Designing a nanobody against the toxin ParE4

A phenylalanine, with a tryptophan as its next neighbour, sits on a helix of the toxin ParE4 from Brevundimonas, the target here. The site around it also takes in a second helix rich in acidic residues and a short strand bearing arginines and leucines. The binder is a nanobody of 123 residues.

Target sequence: MTRLRLSEDAEADLRLIFWQGLEMFGARQTETYISGLEDQLQQLLLFPDTGRLHTDIQPPVRVQPYGAHVIIYEHIDDIVAVLRIRSAREDWTASPLGSDWP

Starting nanobody: QVQLQESGGGLVQAGGSLRLTCALSERLSILYVVGWFRQPPGKEREFVASLDSLILTTHYTDSVKGRFTISRDNAENTLYLQMNSLKTEDTAVYYCAAKRKFKNSDPDRYDYWGQGTQVTVSS

All structures and outcomes here come from computation, and no affinity has been measured. Numbering runs sequentially along each chain rather than following an antibody scheme. Every change is made in the nanobody, and each mutant is built on and compared with the current lead, which at first is the starting design.

In the starting model, the binder's CDR1 loop lies across both helices, and CDR2 meets target Arg15, Phe18 and Trp19. CDR3 reaches target Phe18 and the acidic helix, from Glu31 to Asp39.

Does the p.Glu26Arg and p.Phe102His mutant retain less predicted affinity than the current lead? Yes, far less. Binder Glu26 in CDR1 only grazes target Arg3, while Phe102 in CDR3 nestles among target Phe18, Glu31, Ile34 and Ser35. The mutant has no reliable pose. Arginine may be repelled by Arg3, and histidine offers a smaller, more polar ring, but the two effects cannot be separated.

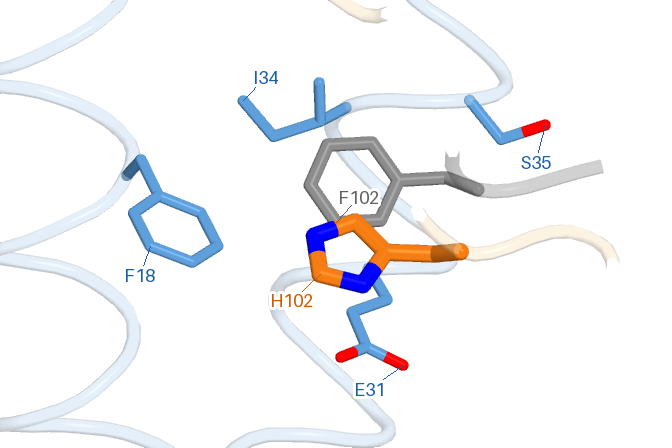
p.Phe102His is overlaid on the earlier pose near target Phe18, Glu31, Ile34 and Ser35, with the old side chain gray, the new one orange and the target's residues blue. Only one of the repeated predictions is pictured each time, with dashes for its possible hydrogen bonds; a bond that most other predictions lack is treated as absent in the text.

Would you call p.Leu31Phe a predicted gain, a loss or neutral for binding? A large loss. Binder Leu31 in CDR1 rests against target Ile34 and Glu38, and with phenylalanine there the complex cannot be modelled with confidence. As this is the only change, it suggests a space that suits leucine's shape and cannot take a broad, rigid ring.

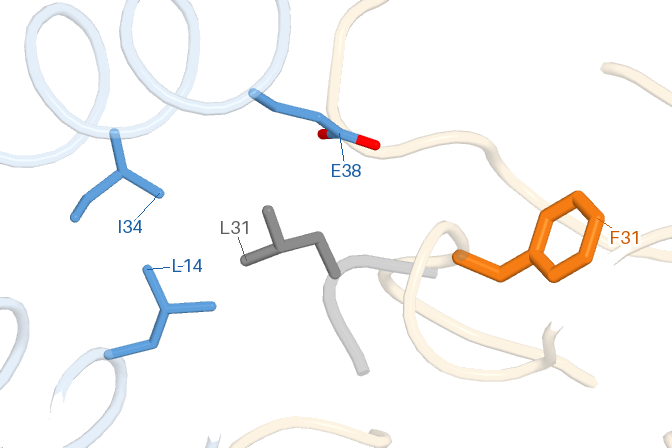
p.Leu31Phe is overlaid on the earlier pose near target Leu14, Ile34 and Glu38.

Assume p.Tyr32Ser and p.Leu54Arg are introduced. Is binding predicted to drop? Yes, steeply. Binder Tyr32 in CDR1 just brushes target Glu38. Leu54 in CDR2 lies against target Arg15 and Phe18 and hydrogen-bonds to Arg15 through its backbone. No dependable pose emerges. A positive charge beside Arg15 is a plausible cause, though the missing tyrosine ring could also matter.

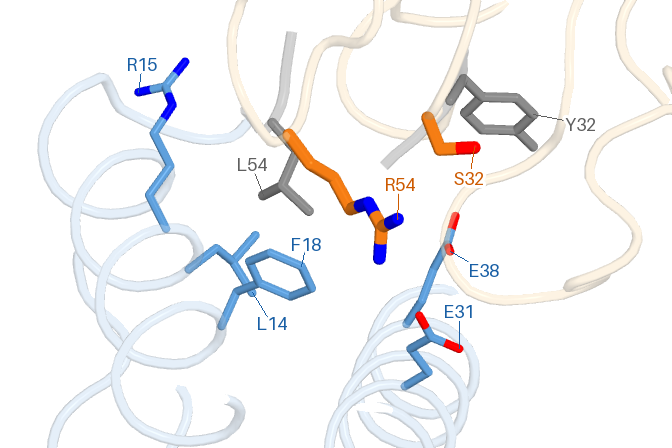
p.Leu54Arg and p.Tyr32Ser are overlaid on the earlier pose near target Leu14, Arg15, Phe18, Glu31 and Glu38.

Is the p.Tyr32Arg and p.Phe102Tyr mutant predicted to bind more strongly? No, it appears to bind much more weakly. Arginine might in principle pair with target Glu38, and tyrosine keeps a ring at 102, yet the binder's placement becomes uncertain. The added hydroxyl may fit poorly between the target's helices, or the CDR1 loop may depend on Tyr32.

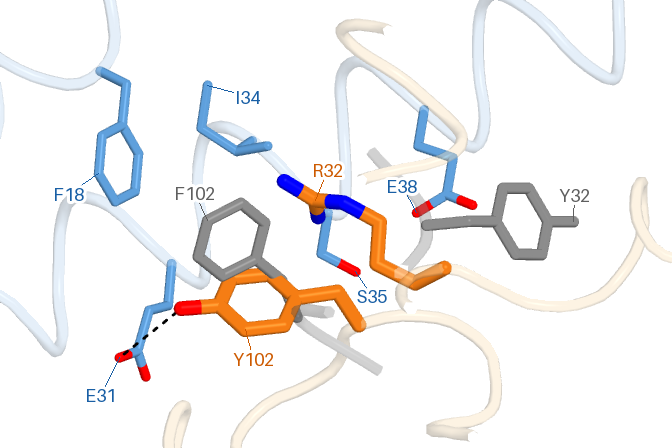
p.Phe102Tyr and p.Tyr32Arg are shown with target Phe18, Glu31, Ile34, Ser35 and Glu38.

Should p.Arg27Gln with p.Leu54Phe be considered a predicted downgrade? No, an upgrade, and it becomes the current lead. Binder Arg27 in CDR1 has no lasting contact, whereas Gln27 leans on target Arg5. Phe54 keeps the old contacts with Arg15 and Phe18 and also reaches target Leu14. Binder Leu28 now settles on target Leu4 and Leu6, while Ile30 lets go of target Leu14 and Ile55 of target Phe18. Both removing a positive charge near the basic strand and covering more of the hydrophobic patch may help.

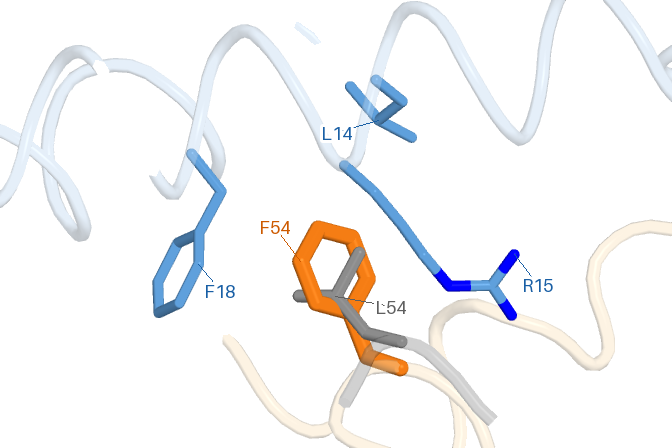
p.Leu54Phe is shown with target Leu14, Arg15 and Phe18.

Does p.Leu28Arg with p.Phe102Val leave less predicted affinity than the current lead has? Yes, much less. Binder Leu28 covers the strand's leucines, and Phe102 by now also makes a backbone hydrogen bond to target Ser35. The mutant finds no convincing position. Arginine brings a positive charge toward target Arg5, and valine is probably too short to span the ring's contacts.

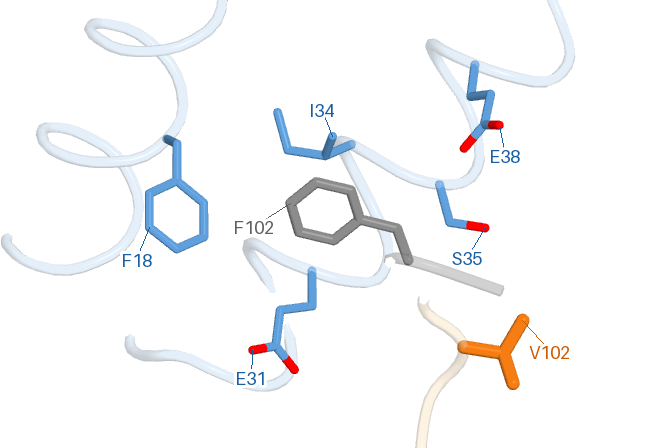
p.Phe102Val is overlaid on the earlier pose near target Phe18, Glu31, Ile34, Ser35 and Glu38.

Is p.Leu28Glu a gain, a loss or neutral for predicted binding? A gain, and the change is carried forward. Like leucine, binder Glu28 lies on target Leu4 and Leu6, but it also touches Arg5 and hydrogen-bonds to the backbone of Leu6. Binder Ile55 regains target Phe18, while Lys103 loses its packing against target Ser35. The fuller contact with the strand seems to outweigh having a like charge, target Glu11, close by.

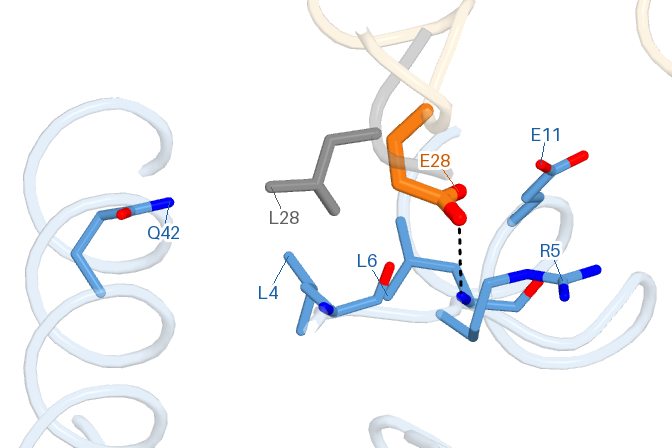
p.Leu28Glu is shown with target Leu4, Arg5, Leu6, Glu11 and Gln42.

Suppose p.Phe54Leu and p.Phe102Ile are introduced. Is binding predicted to fall? Yes, a long way. Both of the binder's rings contact target Phe18, and with both replaced there is no trustworthy pose. Leucine at 54 allowed a pose in the starting design, which casts some suspicion on Ile102. Being hydrophobic may not be enough there without a flat ring.

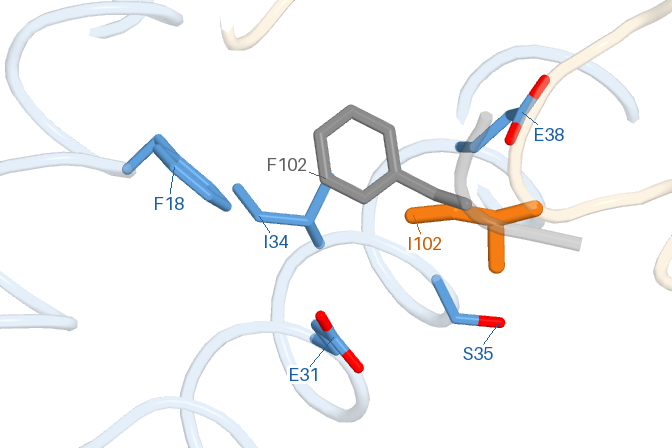
p.Phe102Ile is shown with target Phe18, Glu31, Ile34, Ser35 and Glu38.

Is the p.Ile30Ala and p.Phe54Tyr mutant expected to bind more tightly? No, far more weakly. Binder Ile30 in CDR1 lies against target Glu11, and Phe54 covers Leu14, Arg15 and Phe18. The mutant cannot be placed reliably. Alanine removes most of one packing side chain and tyrosine brings a hydroxyl to a largely nonpolar patch, so either could be responsible.

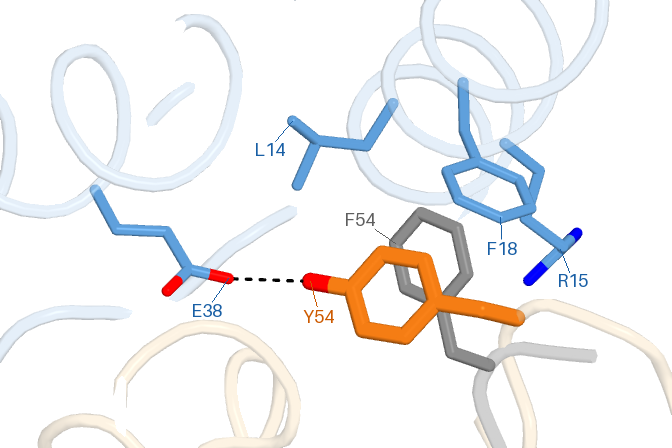
p.Phe54Tyr is shown with target Leu14, Arg15, Phe18 and Glu38.

Does p.Leu56Ile with p.Arg100Phe count as a downgrade in the predictions? Yes, a large one. In CDR2, binder position 56 skims target Arg15 whichever residue it holds. In CDR3, Arg100 forms a salt bridge with target Glu38, whereas Phe100 merely rests against it. The lost charge pair is the likelier cause, since a nonpolar ring cannot compensate a carboxylate.

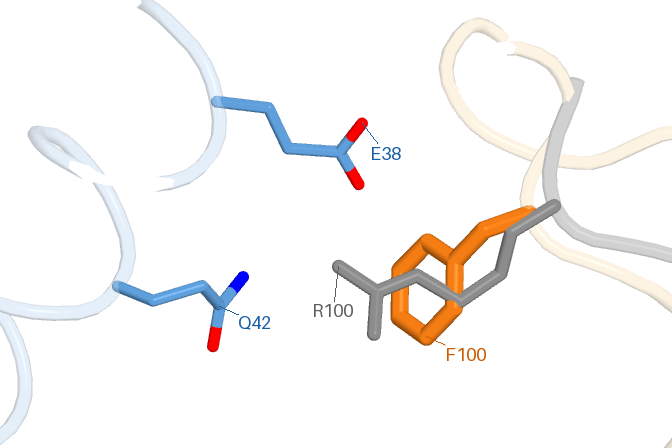
p.Arg100Phe is shown with target Glu38 and Gln42.

Does the p.Arg100Gln and p.Phe102Asn mutant hold less predicted affinity than the current lead? Yes, far less, and its pose is uncertain. Glutamine could hydrogen-bond to target Glu38 but lacks the charge for a salt bridge. Asparagine is small and polar where the ring meets target Phe18 and Ile34. Both changes plausibly loosen the grip of CDR3.

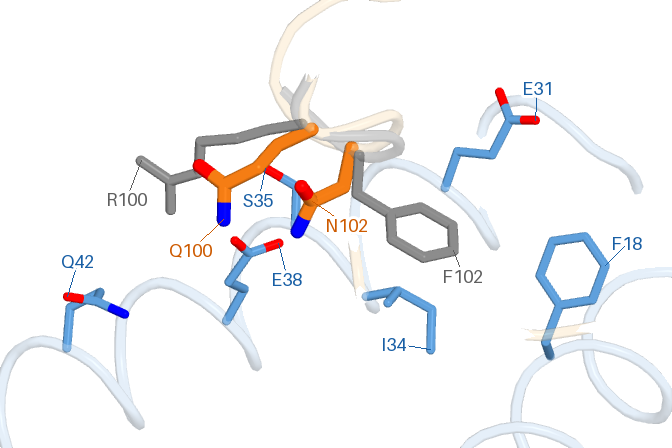
p.Phe102Asn and p.Arg100Gln are overlaid on the earlier pose near target Phe18, Glu31, Ile34, Ser35, Glu38 and Gln42.

How would you class p.Ser53Gly with p.Phe102Val, as a predicted gain, loss or neutral? A heavy loss. Binder Ser53 in CDR2 makes a backbone hydrogen bond to target Arg15. Glycine could in principle keep that bond, although it makes a loop more flexible. With no credible pose, and the ring at 102 removed as well, little can be concluded about glycine itself.

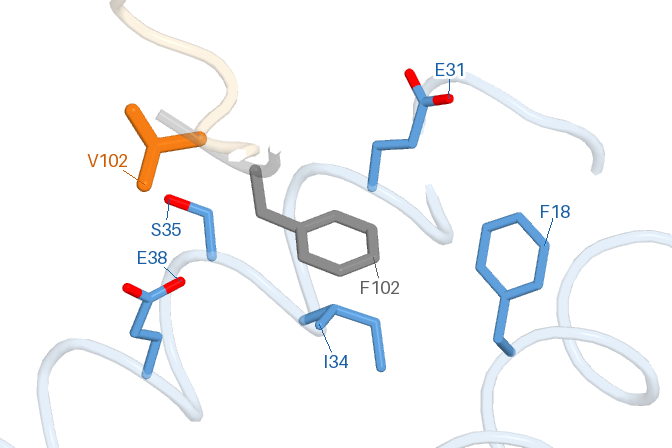
p.Phe102Val is overlaid on the earlier pose near target Phe18, Glu31, Ile34, Ser35 and Glu38.

Assume p.Glu28Pro and p.Val34Phe are introduced. Is binding predicted to drop? No, it is predicted to rise, and this mutant becomes the current lead. Binder Pro28 stays on target Leu4 and Leu6, giving up the Arg5 contact and the hydrogen bond but also ending the like-charge encounter with Glu11. Binder Glu26 now packs against target Arg3, and Leu56 against target Arg15. Proline may steady CDR1 in a useful shape. Binder position 34 makes no persistent target contact before or after, so the contacts cannot explain any share it has in the gain.

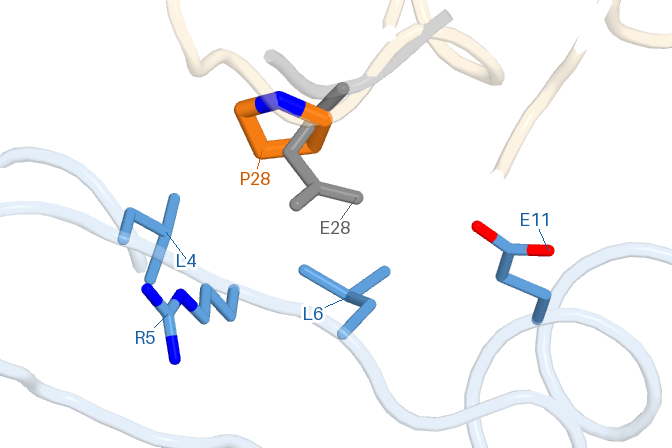
p.Glu28Pro is shown with target Leu4, Arg5, Leu6 and Glu11.

Is the p.Leu31Val and p.Ser53Asp mutant predicted to bind more strongly? No, it appears much weaker. Binder Val31 trades leucine's packing on target Glu38 for a backbone hydrogen bond, and Asp53 hardly reaches target Arg15 despite its opposite charge. The binder shifts, bringing its Ser29, Ile30 and Phe102 onto target Leu4, Gln42 and Glu38, respectively. Binder Glu26 loses its packing on target Arg3 and the salt bridges it makes with Arg3 and Arg5 in the current lead. The new contacts apparently do not repay these losses.

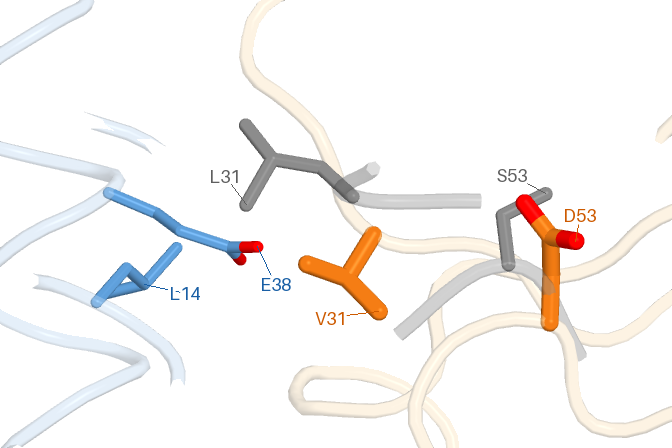
p.Leu31Val and p.Ser53Asp are shown with target Leu14 and Glu38.

Should p.Glu26Phe with p.Phe102Val be regarded as a predicted step down? Yes, a long step, with no reliable pose. Phenylalanine at binder position 26 cannot form salt bridges with target Arg3 and Arg5, and valine again removes the ring between the helices. Two separate parts of the interface are altered together, so neither can be blamed alone.

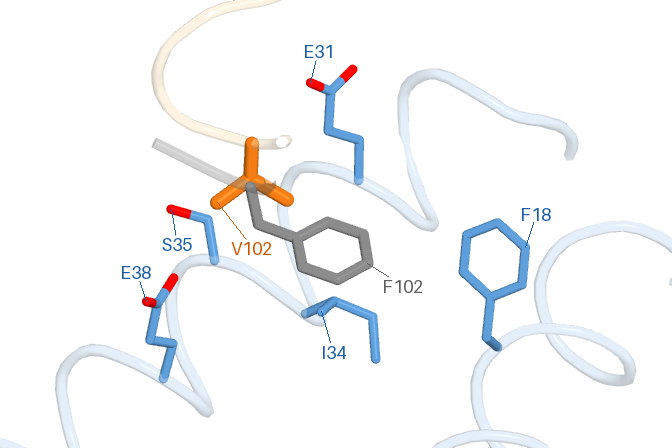
p.Phe102Val is shown with target Phe18, Glu31, Ile34, Ser35 and Glu38.

Does the p.Lys103Asp mutant keep less of the predicted affinity? Yes, much less. Binder Lys103 in CDR3 hydrogen-bonds to the side chain and backbone of target Ser35, lies along Glu38 and forms a salt bridge with Asp39. This single change leaves the binder without a convincing placement. Aspartate is probably too short for those bonds and is likely repelled by the acidic helix.

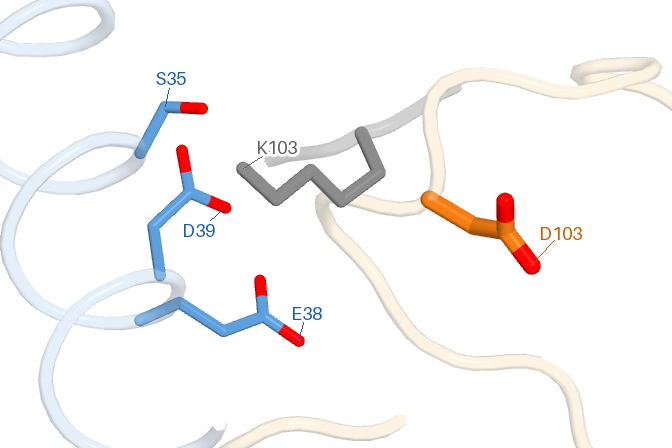
p.Lys103Asp is shown with target Ser35, Glu38 and Asp39.

Is p.Arg100Tyr with p.Phe102Asn a predicted gain, a loss or neutral? A large loss. Tyrosine cannot replace the charge that binder Arg100 offers target Glu38, and asparagine lacks the broad nonpolar face of Phe102. No dependable pose results, so there is no sign that a ring at 100 can stand in for one at 102.

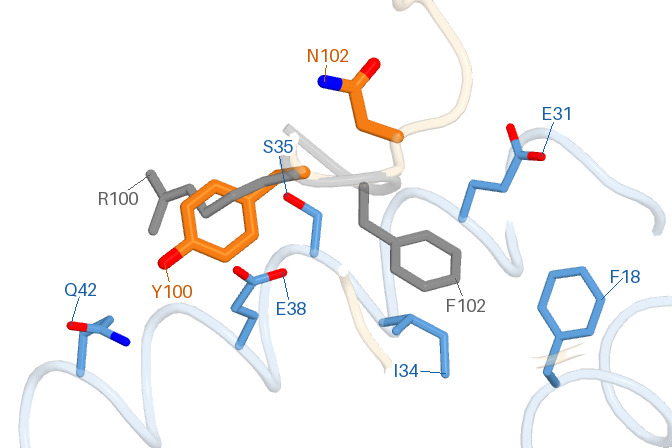
p.Phe102Asn and p.Arg100Tyr are overlaid on the earlier pose near target Phe18, Glu31, Ile34, Ser35, Glu38 and Gln42.

Suppose p.Pro28Val and p.Ile30Ser are introduced. Is binding expected to weaken? Yes, greatly. Binder Val28 fails to keep proline's hold on target Leu4 and Leu6. Ser30 hydrogen-bonds to target Glu11, in place of isoleucine's packing on Glu11 and Arg15. The pose moves, and binder Glu26 parts from target Arg3 and Arg5. The new bond seems a poor exchange for the attachment of CDR1 to the strand.

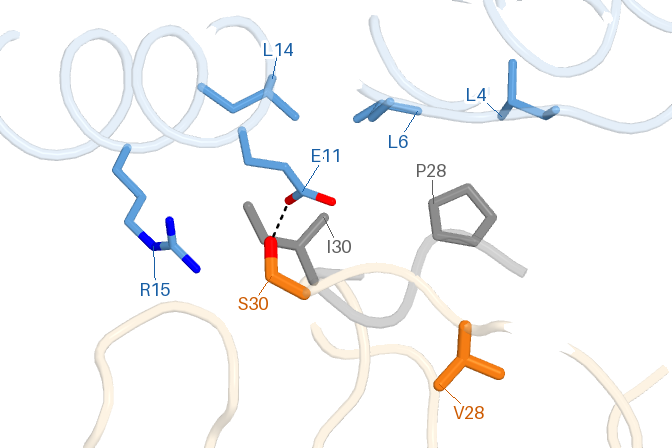
p.Ile30Ser and p.Pro28Val are shown with target Leu4, Leu6, Glu11, Leu14 and Arg15.

Is the p.Ile30Ser and p.Phe54Leu mutant predicted to bind more strongly? No, far more weakly. Binder Ser30 only grazes target Glu11, Leu14 and Arg15, while Leu54 keeps the same partners and backbone bond as phenylalanine. Binder Leu31 gains target Leu14, and Glu26 stops packing on target Arg3. The clearest loss of contact is at 30, though the smaller side chain at 54 may also cover its patch less fully.

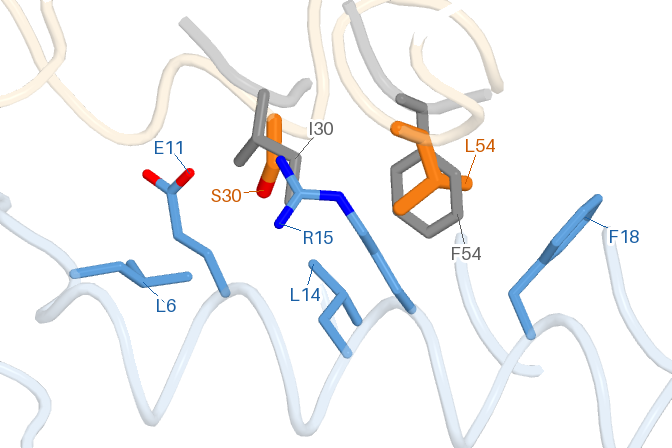
p.Phe54Leu and p.Ile30Ser are shown with target Leu6, Glu11, Leu14, Arg15 and Phe18.

The best design overall carries p.Arg27Gln, p.Leu28Pro (reached by way of glutamate), p.Val34Phe and p.Leu54Phe. It is predicted to bind far better than the starting design, and its interface is modelled with confidence.

Final nanobody: QVQLQESGGGLVQAGGSLRLTCALSEQPSILYVFGWFRQPPGKEREFVASLDSFILTTHYTDSVKGRFTISRDNAENTLYLQMNSLKTEDTAVYYCAAKRKFKNSDPDRYDYWGQGTQVTVSS

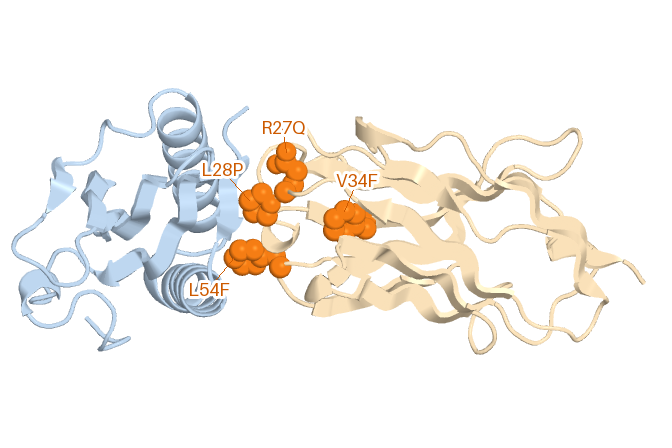
The whole final complex is shown with the target pale blue, the binder pale orange and the side chains that differ from the start as orange spheres.

The predictions favor a binder that engages both helices and the strand. Around target Phe18, they favor phenylalanine at binder positions 54 and 102, supported by nonpolar Ile30, Leu31, Ile55 and Leu56, with backbone hydrogen bonds from 53 and 54 to target Arg15. Every mutant that replaces Phe102 fares far worse, although each also carries another change.

Along the acidic helix, they favor long, positive side chains, with binder Arg100 facing target Glu38 and Lys103 facing Ser35 and Asp39. At the strand, they favor binder Glu26 opposite target Arg3 and Arg5, and a residue at 28 that stays on target Leu4 and Leu6, as glutamate and proline do. Gln27 and Phe34 come with improved designs, but their own contributions are unknown.

The clearest things to avoid, each tested alone, are phenylalanine at binder position 31 and aspartate at 103. Paired changes also argue, less directly, against shrinking Ile30, removing the charge at 100, substituting smaller or more polar side chains for the phenylalanines at 54 and 102, and placing arginine beside the target's own arginines.